The target was (2E,6E)-farnesyl diphosphate synthase from Boreoeutheria.

Target sequence: MYLAGIEGEKEHTNAKKILLEIGELFQTQDDYLDLFGDPSVTGKIGTDIHDSKCSWLVIQYLQRTSPEQRHILQENYGQKEAEKVARVKTLYEELNLQAMFTQYEEDCYSHLLSLIEQCSSPLPPAIFLRLAR

Starting minibinder sequence: GSEEEEEEEEEEEREERLRRYEALLKFLERQMERFDKIEKLLIKLEDGSSEDTSEILKPARKIVKAHMKVNGELKELLKEKLKALQ

Modelled complex:
């Protein structure tokens, strides 16, 4: 619609941001299930949760682990042996990953709600526009 | 090990699995609440949007709904496993 060209482009761009943020939130949650889920639960319904892509949460995991810790996780994750399950649990506790994921999920969710509210209002949130980050 | 030691180890494994499943169930329940709110907000936003904008938002809403269905199925499977452990 030409009459609302500049405003239409802004709304269209904001809608694309919402779509992308929803995708990011879901990828992050899929990565959570891949890291902390139980393969007997996630695998039974035939859901392909293991198709991980680079997301913020996976990047945080990779940035906080050494190559040795990543190797430990790869060798022990999703296996039945109690020793291997315990090894993964110990690594998760050392990295505080569940608390970090919980905080990141909260931040992503809050950001998504803010984007939706911004698109529903003609005025941008003053706090969002004025804060230094 | 003795039968008593094996029985104690099996009970510890059962209780650890119970805690893990309960934590995962709480996670899925939290996600379902969030997805439901997002879906409702997207419906309202679509109502107030131009046709071009709605064409972007509809796939987003459908993706949210599909994810809710998958999480609901996982939640029900997890409830069955919890019941079997108790």

All structures and effects described here were computed, and none was confirmed by experiment.

The first mutant, p.Arg30His, left predicted binding essentially unchanged. Arg30, in the binder's first helix, had formed a salt bridge with target Glu105, whereas the shorter histidine found no stable partner. That ion pair appeared dispensable, and the starting design remained the incumbent.

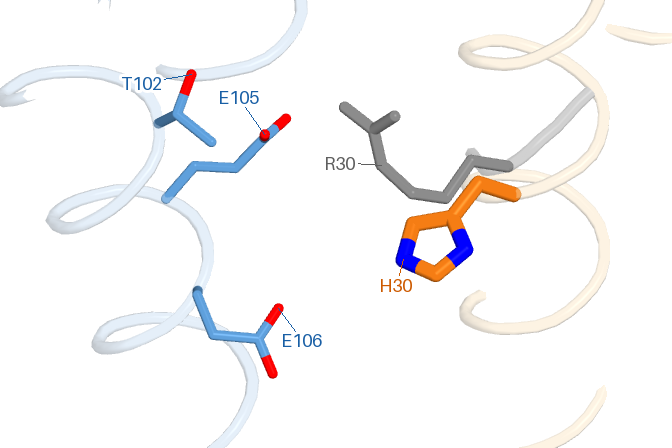
The p.Arg30His site beside target Thr102, Glu105 and Glu106, with the old side chain in gray, the new in orange and target residues in blue. Dashes in these pictures mark polar contacts in a single prediction; the text follows the consensus of the predictions, so the two can differ.

The calculation strongly disfavored p.Arg34Ile + p.Leu45Lys + p.Leu78Gln. In the incumbent, Arg34 paired with target Glu106 and lay against Tyr109, Leu45 rested on target Cys119 and Ser120, and Leu78 only grazed target Val41. The mutant could not be placed reliably on the target. A charge at the Leu45 packing site may have been costly, but the three effects could not be separated.

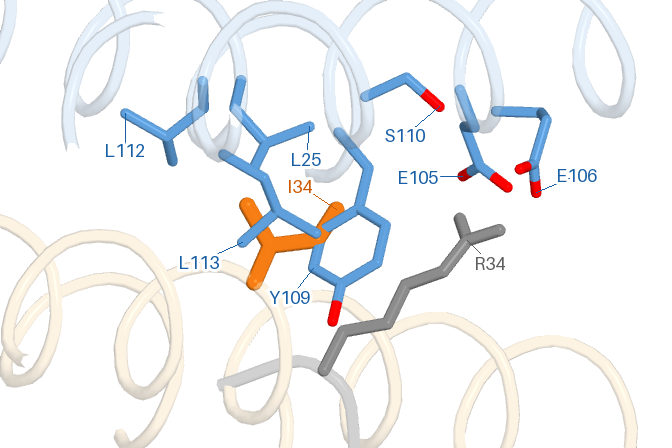
The p.Arg34Ile site, superposed on the earlier complex, near target Glu106 and Tyr109.

For p.Ile38Gln + p.Leu57Ala, binding was predicted to weaken sharply, again with no dependable bound arrangement. Ile38 had sat against target Tyr109 and Leu112, and Leu57, in the second helix, against target Ala15. Making one nonpolar contact polar while shortening the other plausibly loosened the grip of both helices.

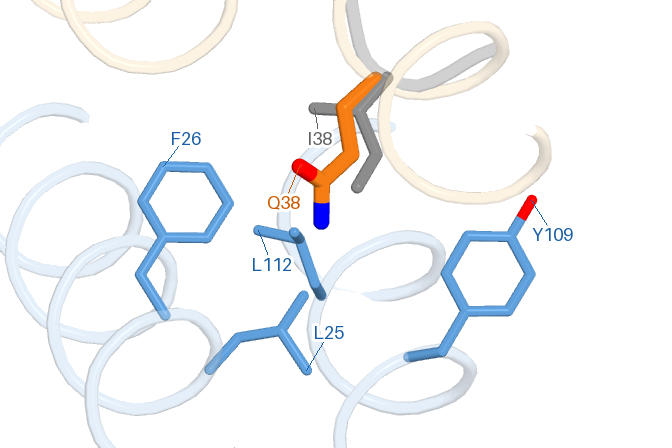
The p.Ile38Gln site, superposed on the earlier complex, with target Leu25, Phe26, Tyr109 and Leu112.

The mutant p.Val70Ile + p.Leu74Ile was neither favored nor disfavored. Binder position 70 lost its marginal contact with target Ile45, while position 74 kept target Val41 and traded Ile45 for Thr42. Binder Arg20 also lost its salt bridge to target Asp38, at no evident net cost.

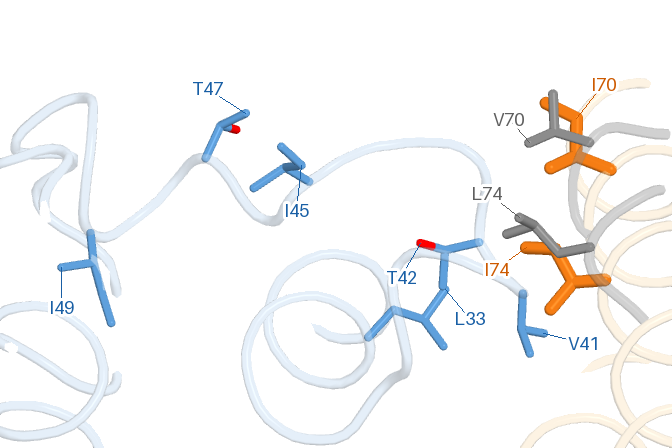
The p.Val70Ile + p.Leu74Ile sites with target Val41, Thr42 and Ile45.

Predicted binding was likewise unmoved by p.Leu77Met. Leucine had touched target Val41 and Lys44; methionine kept only Val41, while binder Leu57 picked up target Ile18. Either nonpolar side chain seemed adequate at 77.

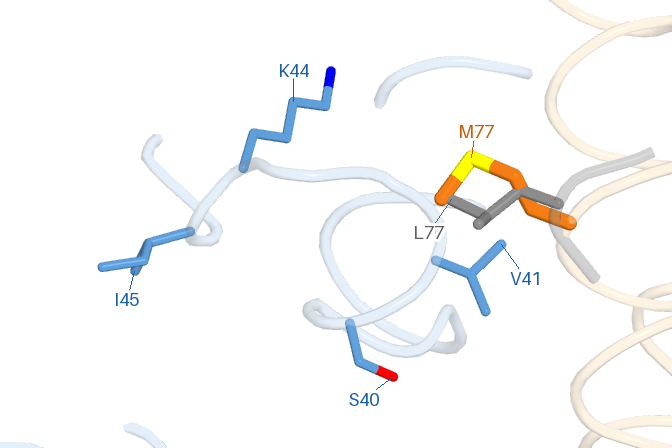
The p.Leu77Met site with target Val41 and Lys44.

The replacement p.His67Arg was predicted to strengthen binding. Histidine, in the second helix, had simply leaned on target Phe26. Arginine preserved that contact and added a hydrogen bond to target Gln29 and a salt bridge to Asp30. Its length and positive tip probably explained the gain, letting it cover the ring and still reach the polar groups beyond. This mutant became the incumbent.

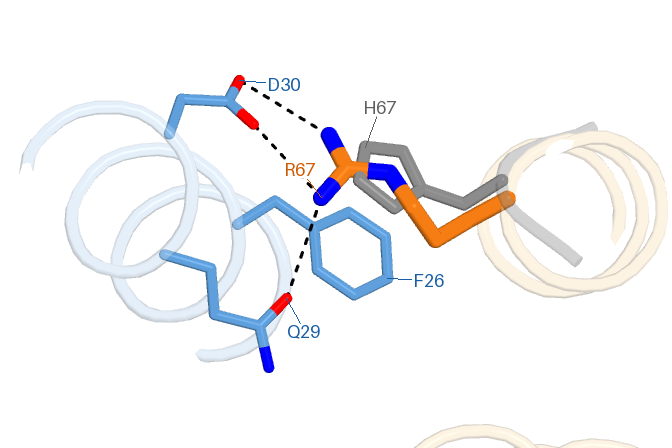
The p.His67Arg site with target Phe26, Gln29 and Asp30.

The calculation favored p.Phe35Trp + p.Leu41Lys + p.Asp52Arg, and all three were carried forward. Where Phe35 had contacted only target Phe26 in the incumbent, tryptophan spread across Ile22, Leu25, Phe26, Gln29, Tyr109 and Leu112 and hydrogen-bonded to Gln29. Binder position 41 shifted from target Ile116 to Leu113. Asp52 had scarcely reached target His12, but arginine lay against it, hydrogen-bonded to it and paired with Glu9. Filling a largely hydrophobic hollow and complementing an acidic residue could both have helped, although neither was tested alone.

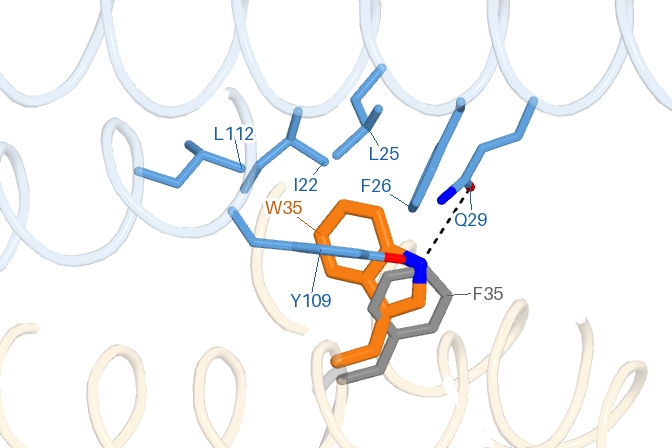
The p.Phe35Trp site among target Ile22, Leu25, Phe26, Gln29, Tyr109 and Leu112.

With p.Ile63Pro + p.Val64Ala, predicted binding weakened. Proline retained isoleucine's contacts with target Ile22 and Phe26, but alanine lost valine's hold on Ile22, and binder Trp35 came away from target Tyr109 and Leu112. Proline may have strained the second helix while the smaller alanine left a gap.

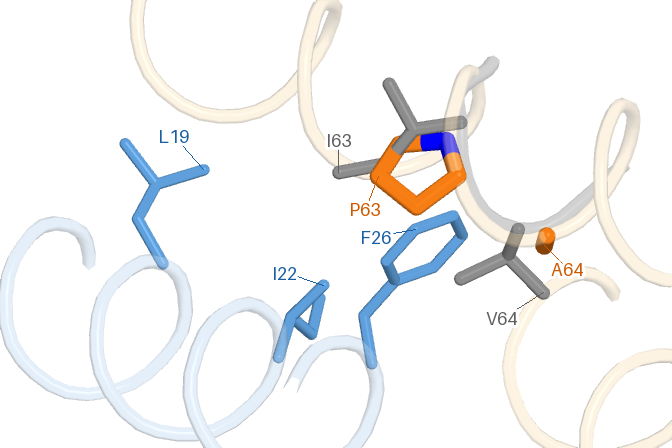
The p.Ile63Pro + p.Val64Ala sites with target Leu19, Ile22 and Phe26.

The combination p.Arg20Lys + p.Leu57Tyr + p.Ile63Leu made no appreciable difference to the calculation. Lys20 did not maintain arginine's salt bridge with target Asp38, Tyr57 rested on target Ala15 as leucine had, and Leu63 kept target Phe26 but released Ile22. For a second time, losing the Asp38 pairing carried no visible penalty.

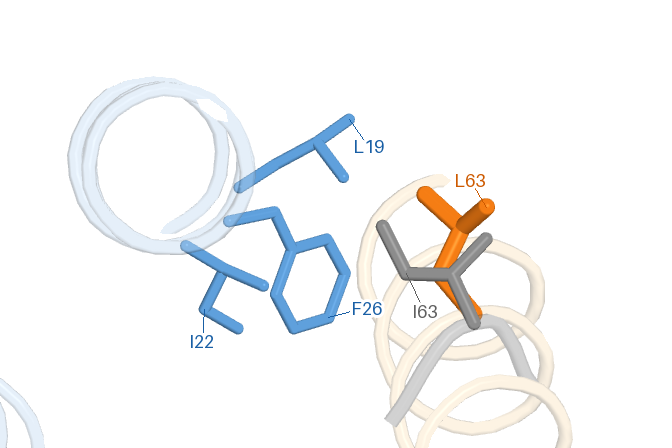
The p.Ile63Leu site with target Leu19, Ile22 and Phe26.

The charge reversal p.Arg34Glu was neutral for predicted binding. It replaced a salt bridge to target Glu106 with two neighboring negative charges, yet preserved the contact with target Tyr109. That packing may have mattered more than the charge, or small gains elsewhere, such as binder Leu74 reaching target Thr42, may have compensated.

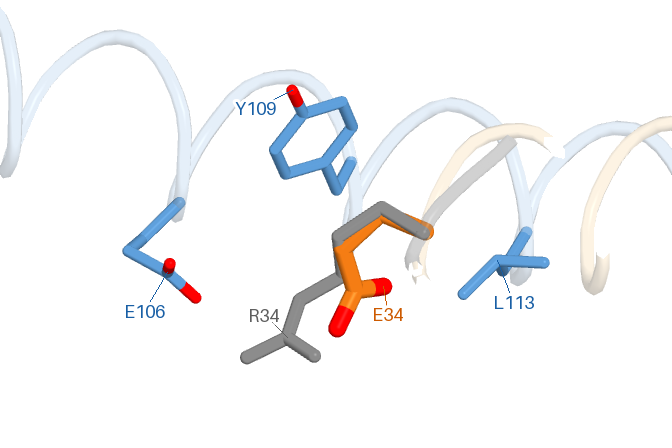
The p.Arg34Glu site with target Glu106, Tyr109 and Leu113.

The mutant p.Trp35Leu + p.Leu42Trp was heavily disfavored by the calculation. Of tryptophan's broad footprint, Leu35 retained only target Phe26, and the hydrogen bond to Gln29 disappeared. Trp42 kept leucine's contact with target Ile116 and added Ile18 and Ile22, but this did not rescue the mutant. Emptying the hollow at 35 was the likelier cause, though crowding at 42 could have contributed.

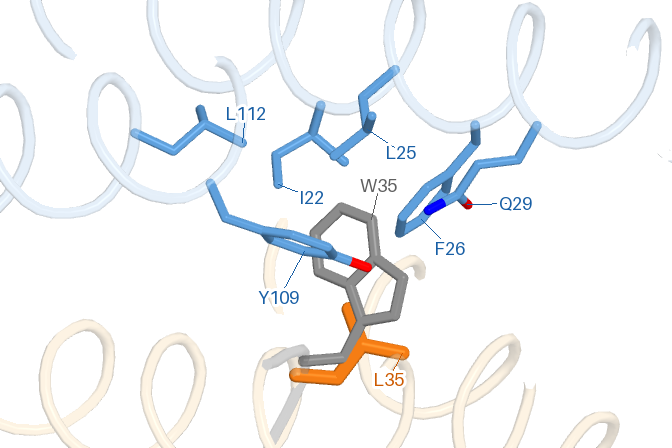
The p.Trp35Leu site among target Ile22, Leu25, Phe26, Gln29, Tyr109 and Leu112.

Binding was predicted to strengthen with p.Ile63Leu + p.Leu74Tyr, which became the incumbent. Leu63 again kept target Phe26 and gave up Ile22, while the larger Tyr74 extended leucine's contact with target Val41 to Thr42. Since Leu63 had already appeared in a neutral mutant, tyrosine was the more plausible contributor, but neither was isolated. Ile74 had also reached Thr42 without benefit, so that contact alone did not explain the gain.

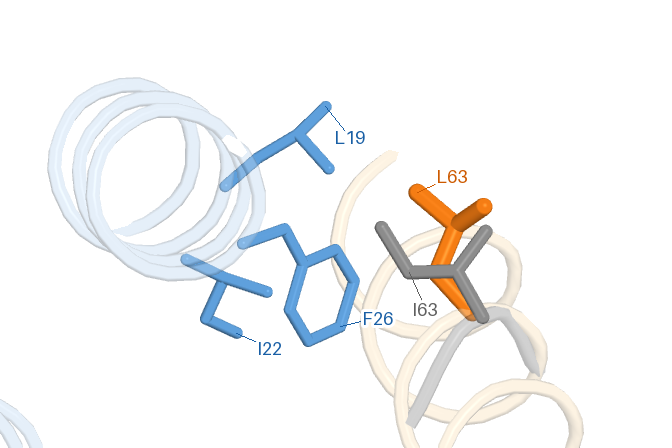
The p.Ile63Leu site facing target Leu19, Ile22 and Phe26.

Shortening a side chain by p.Ile56Val had no clear effect on predicted binding. Valine lost target His12 but stayed against Ala15, Lys16 and Leu19, which apparently sufficed at this end of the second helix.

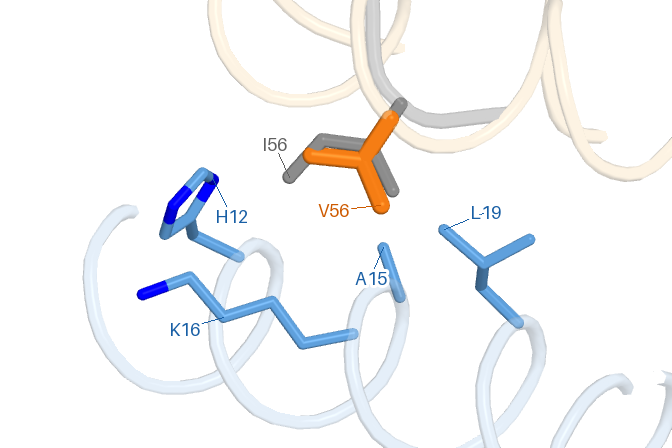
The p.Ile56Val site with target His12, Ala15, Lys16 and Leu19.

The calculation disfavored p.Lys41Asp + p.Leu57Met + p.Ala60Gly. Asp41 only brushed target Leu113, on which lysine had rested, and Met57 kept target Ala15. Gly60 lost most of alanine's contact with target Leu19, and binder Ile56 lifted off target Ala15, Lys16 and Leu19. Glycine, lacking a methyl group and forming helices poorly, may have unsettled this stretch, although the aspartate could have shared the blame.

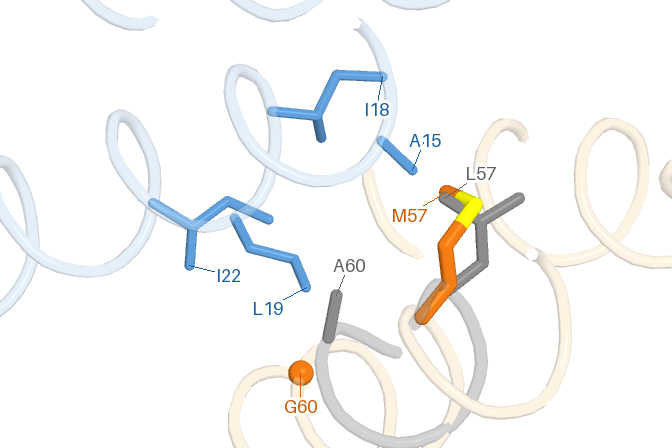
The p.Leu57Met + p.Ala60Gly sites with target Ala15, Ile18, Leu19 and Ile22.

The pair p.Leu24Lys + p.Leu57Ile was predicted to weaken binding. Leu24 had lain against Gly37 in a target loop; lysine instead touched Asp38, without forming a salt bridge. Ile57 preserved the contact with target Ala15. Binder Phe27 also lost target Leu33, and binder Trp35 its hydrogen bond to target Gln29, suggesting that the first helix was less well seated.

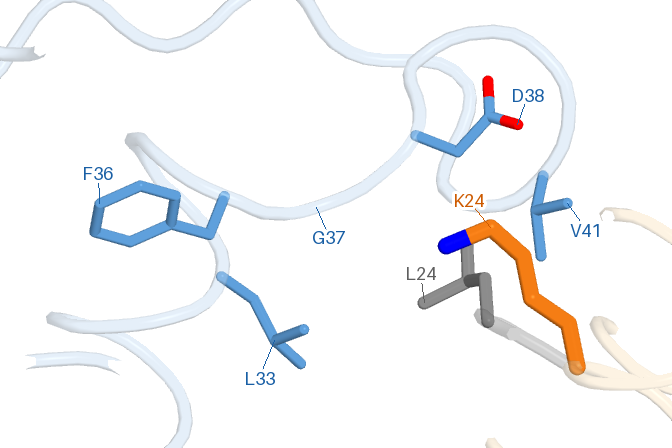
The p.Leu24Lys site with target Leu33, Phe36, Gly37, Asp38 and Val41.

For p.Phe27Asn + p.Thr53Arg + p.Ile56Thr, the calculation showed no real preference. Asn27 surrendered most of phenylalanine's packing against target Tyr32, Leu33 and Phe101. Arg53 exchanged a hydrogen bond to target Glu11 for one to the backbone of Cys119, and Thr56 lost target Leu19 but hydrogen-bonded to His12. The new polar contacts may have offset the lost packing, so Phe27 was not shown to be expendable alone.

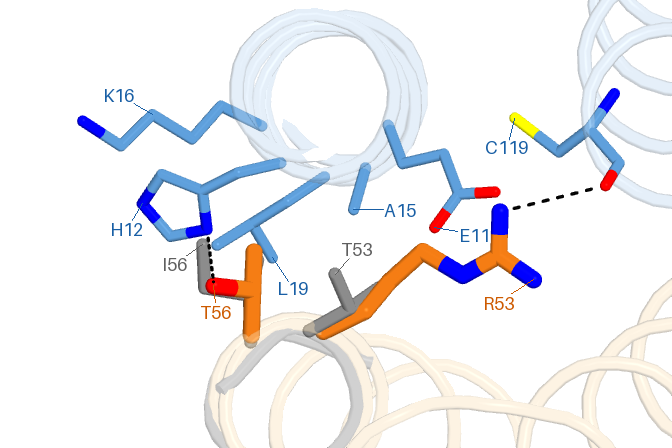
The p.Thr53Arg + p.Ile56Thr sites with target Glu11, His12, Ala15, Lys16, Leu19 and Cys119.

Predicted binding held steady with p.Ile38Val. Valine lost target Tyr109 but kept Leu112 and Leu113, and binder Lys41 gained a salt bridge to target Glu117. Set beside the mutant containing Gln38, this suggested that nonpolar character mattered more here than exact size.

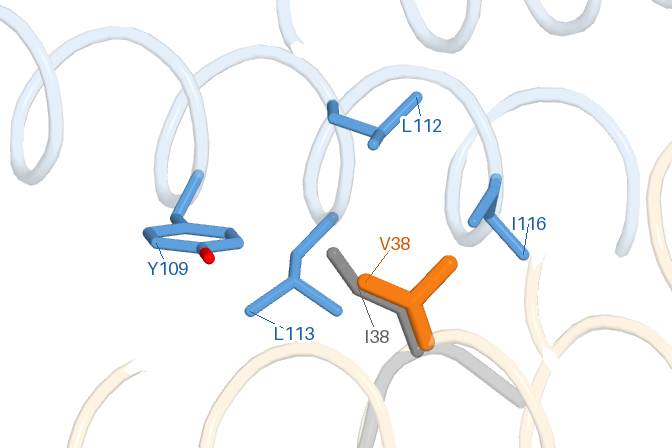
The p.Ile38Val site with target Tyr109, Leu112, Leu113 and Ile116.

The replacement p.Tyr74Trp was about even with the incumbent in the calculation. Tryptophan kept target Val41 and Thr42 and also reached Leu33. The site seemed to accommodate the larger ring without rewarding it, and tyrosine was retained.

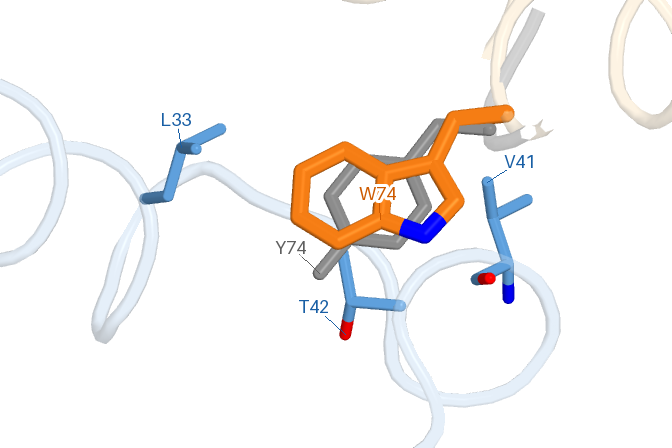
The p.Tyr74Trp site with target Leu33, Val41 and Thr42.

The best design overall carried p.Phe35Trp + p.Leu41Lys + p.Asp52Arg + p.Ile63Leu + p.His67Arg + p.Leu74Tyr. It was predicted to bind much more strongly than the starting design, through a confidently modelled interface.

Final sequence: GSEEEEEEEEEEEREERLRRYEALLKFLERQMERWDKIEKKLIKLEDGSSERTSEILKPARKLVKARMKVNGEYKELLKEKLKALQ

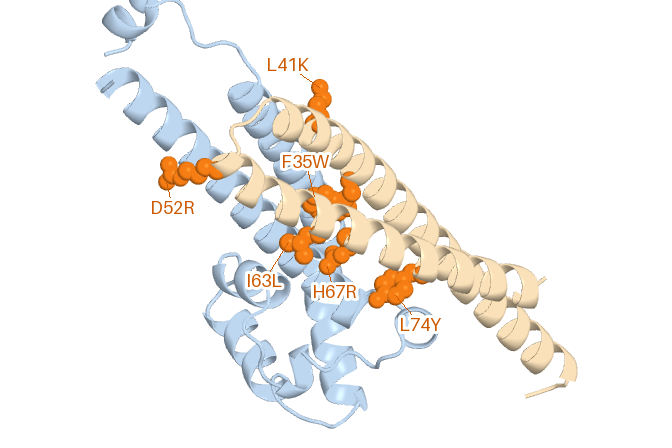
The final complex, with the target in pale blue, the binder in pale orange and side chains differing from the start as orange spheres.

Taken together, the predictions favored a hydrophobic core bordered by long polar side chains. At its center was tryptophan at binder position 35, spanning target Ile22, Leu25, Phe26, Tyr109 and Leu112 and hydrogen-bonding to Gln29. Nonpolar residues at binder positions 38, 42 and 45 covered the target helix from Tyr109 to Ser120, while those at 56, 57, 60, 63 and 64 followed the helix from His12 to Phe26. Arginine at binder position 67, reaching target Gln29 and Asp30, was the only replacement favored on its own. Arginine at 52 near target Glu9 and an aromatic ring at 74 over target Val41 and Thr42 were supported in combination.

The salt bridges from binder positions 20, 30 and 34 counted for little individually, and valine served at 38 or 56. The predictions argued against shrinking Trp35 while enlarging Leu42, putting polar or charged residues at 24, 38 or 45, and introducing glycine at 60 or proline at 63, though each of these warnings came from a mutant with several replacements.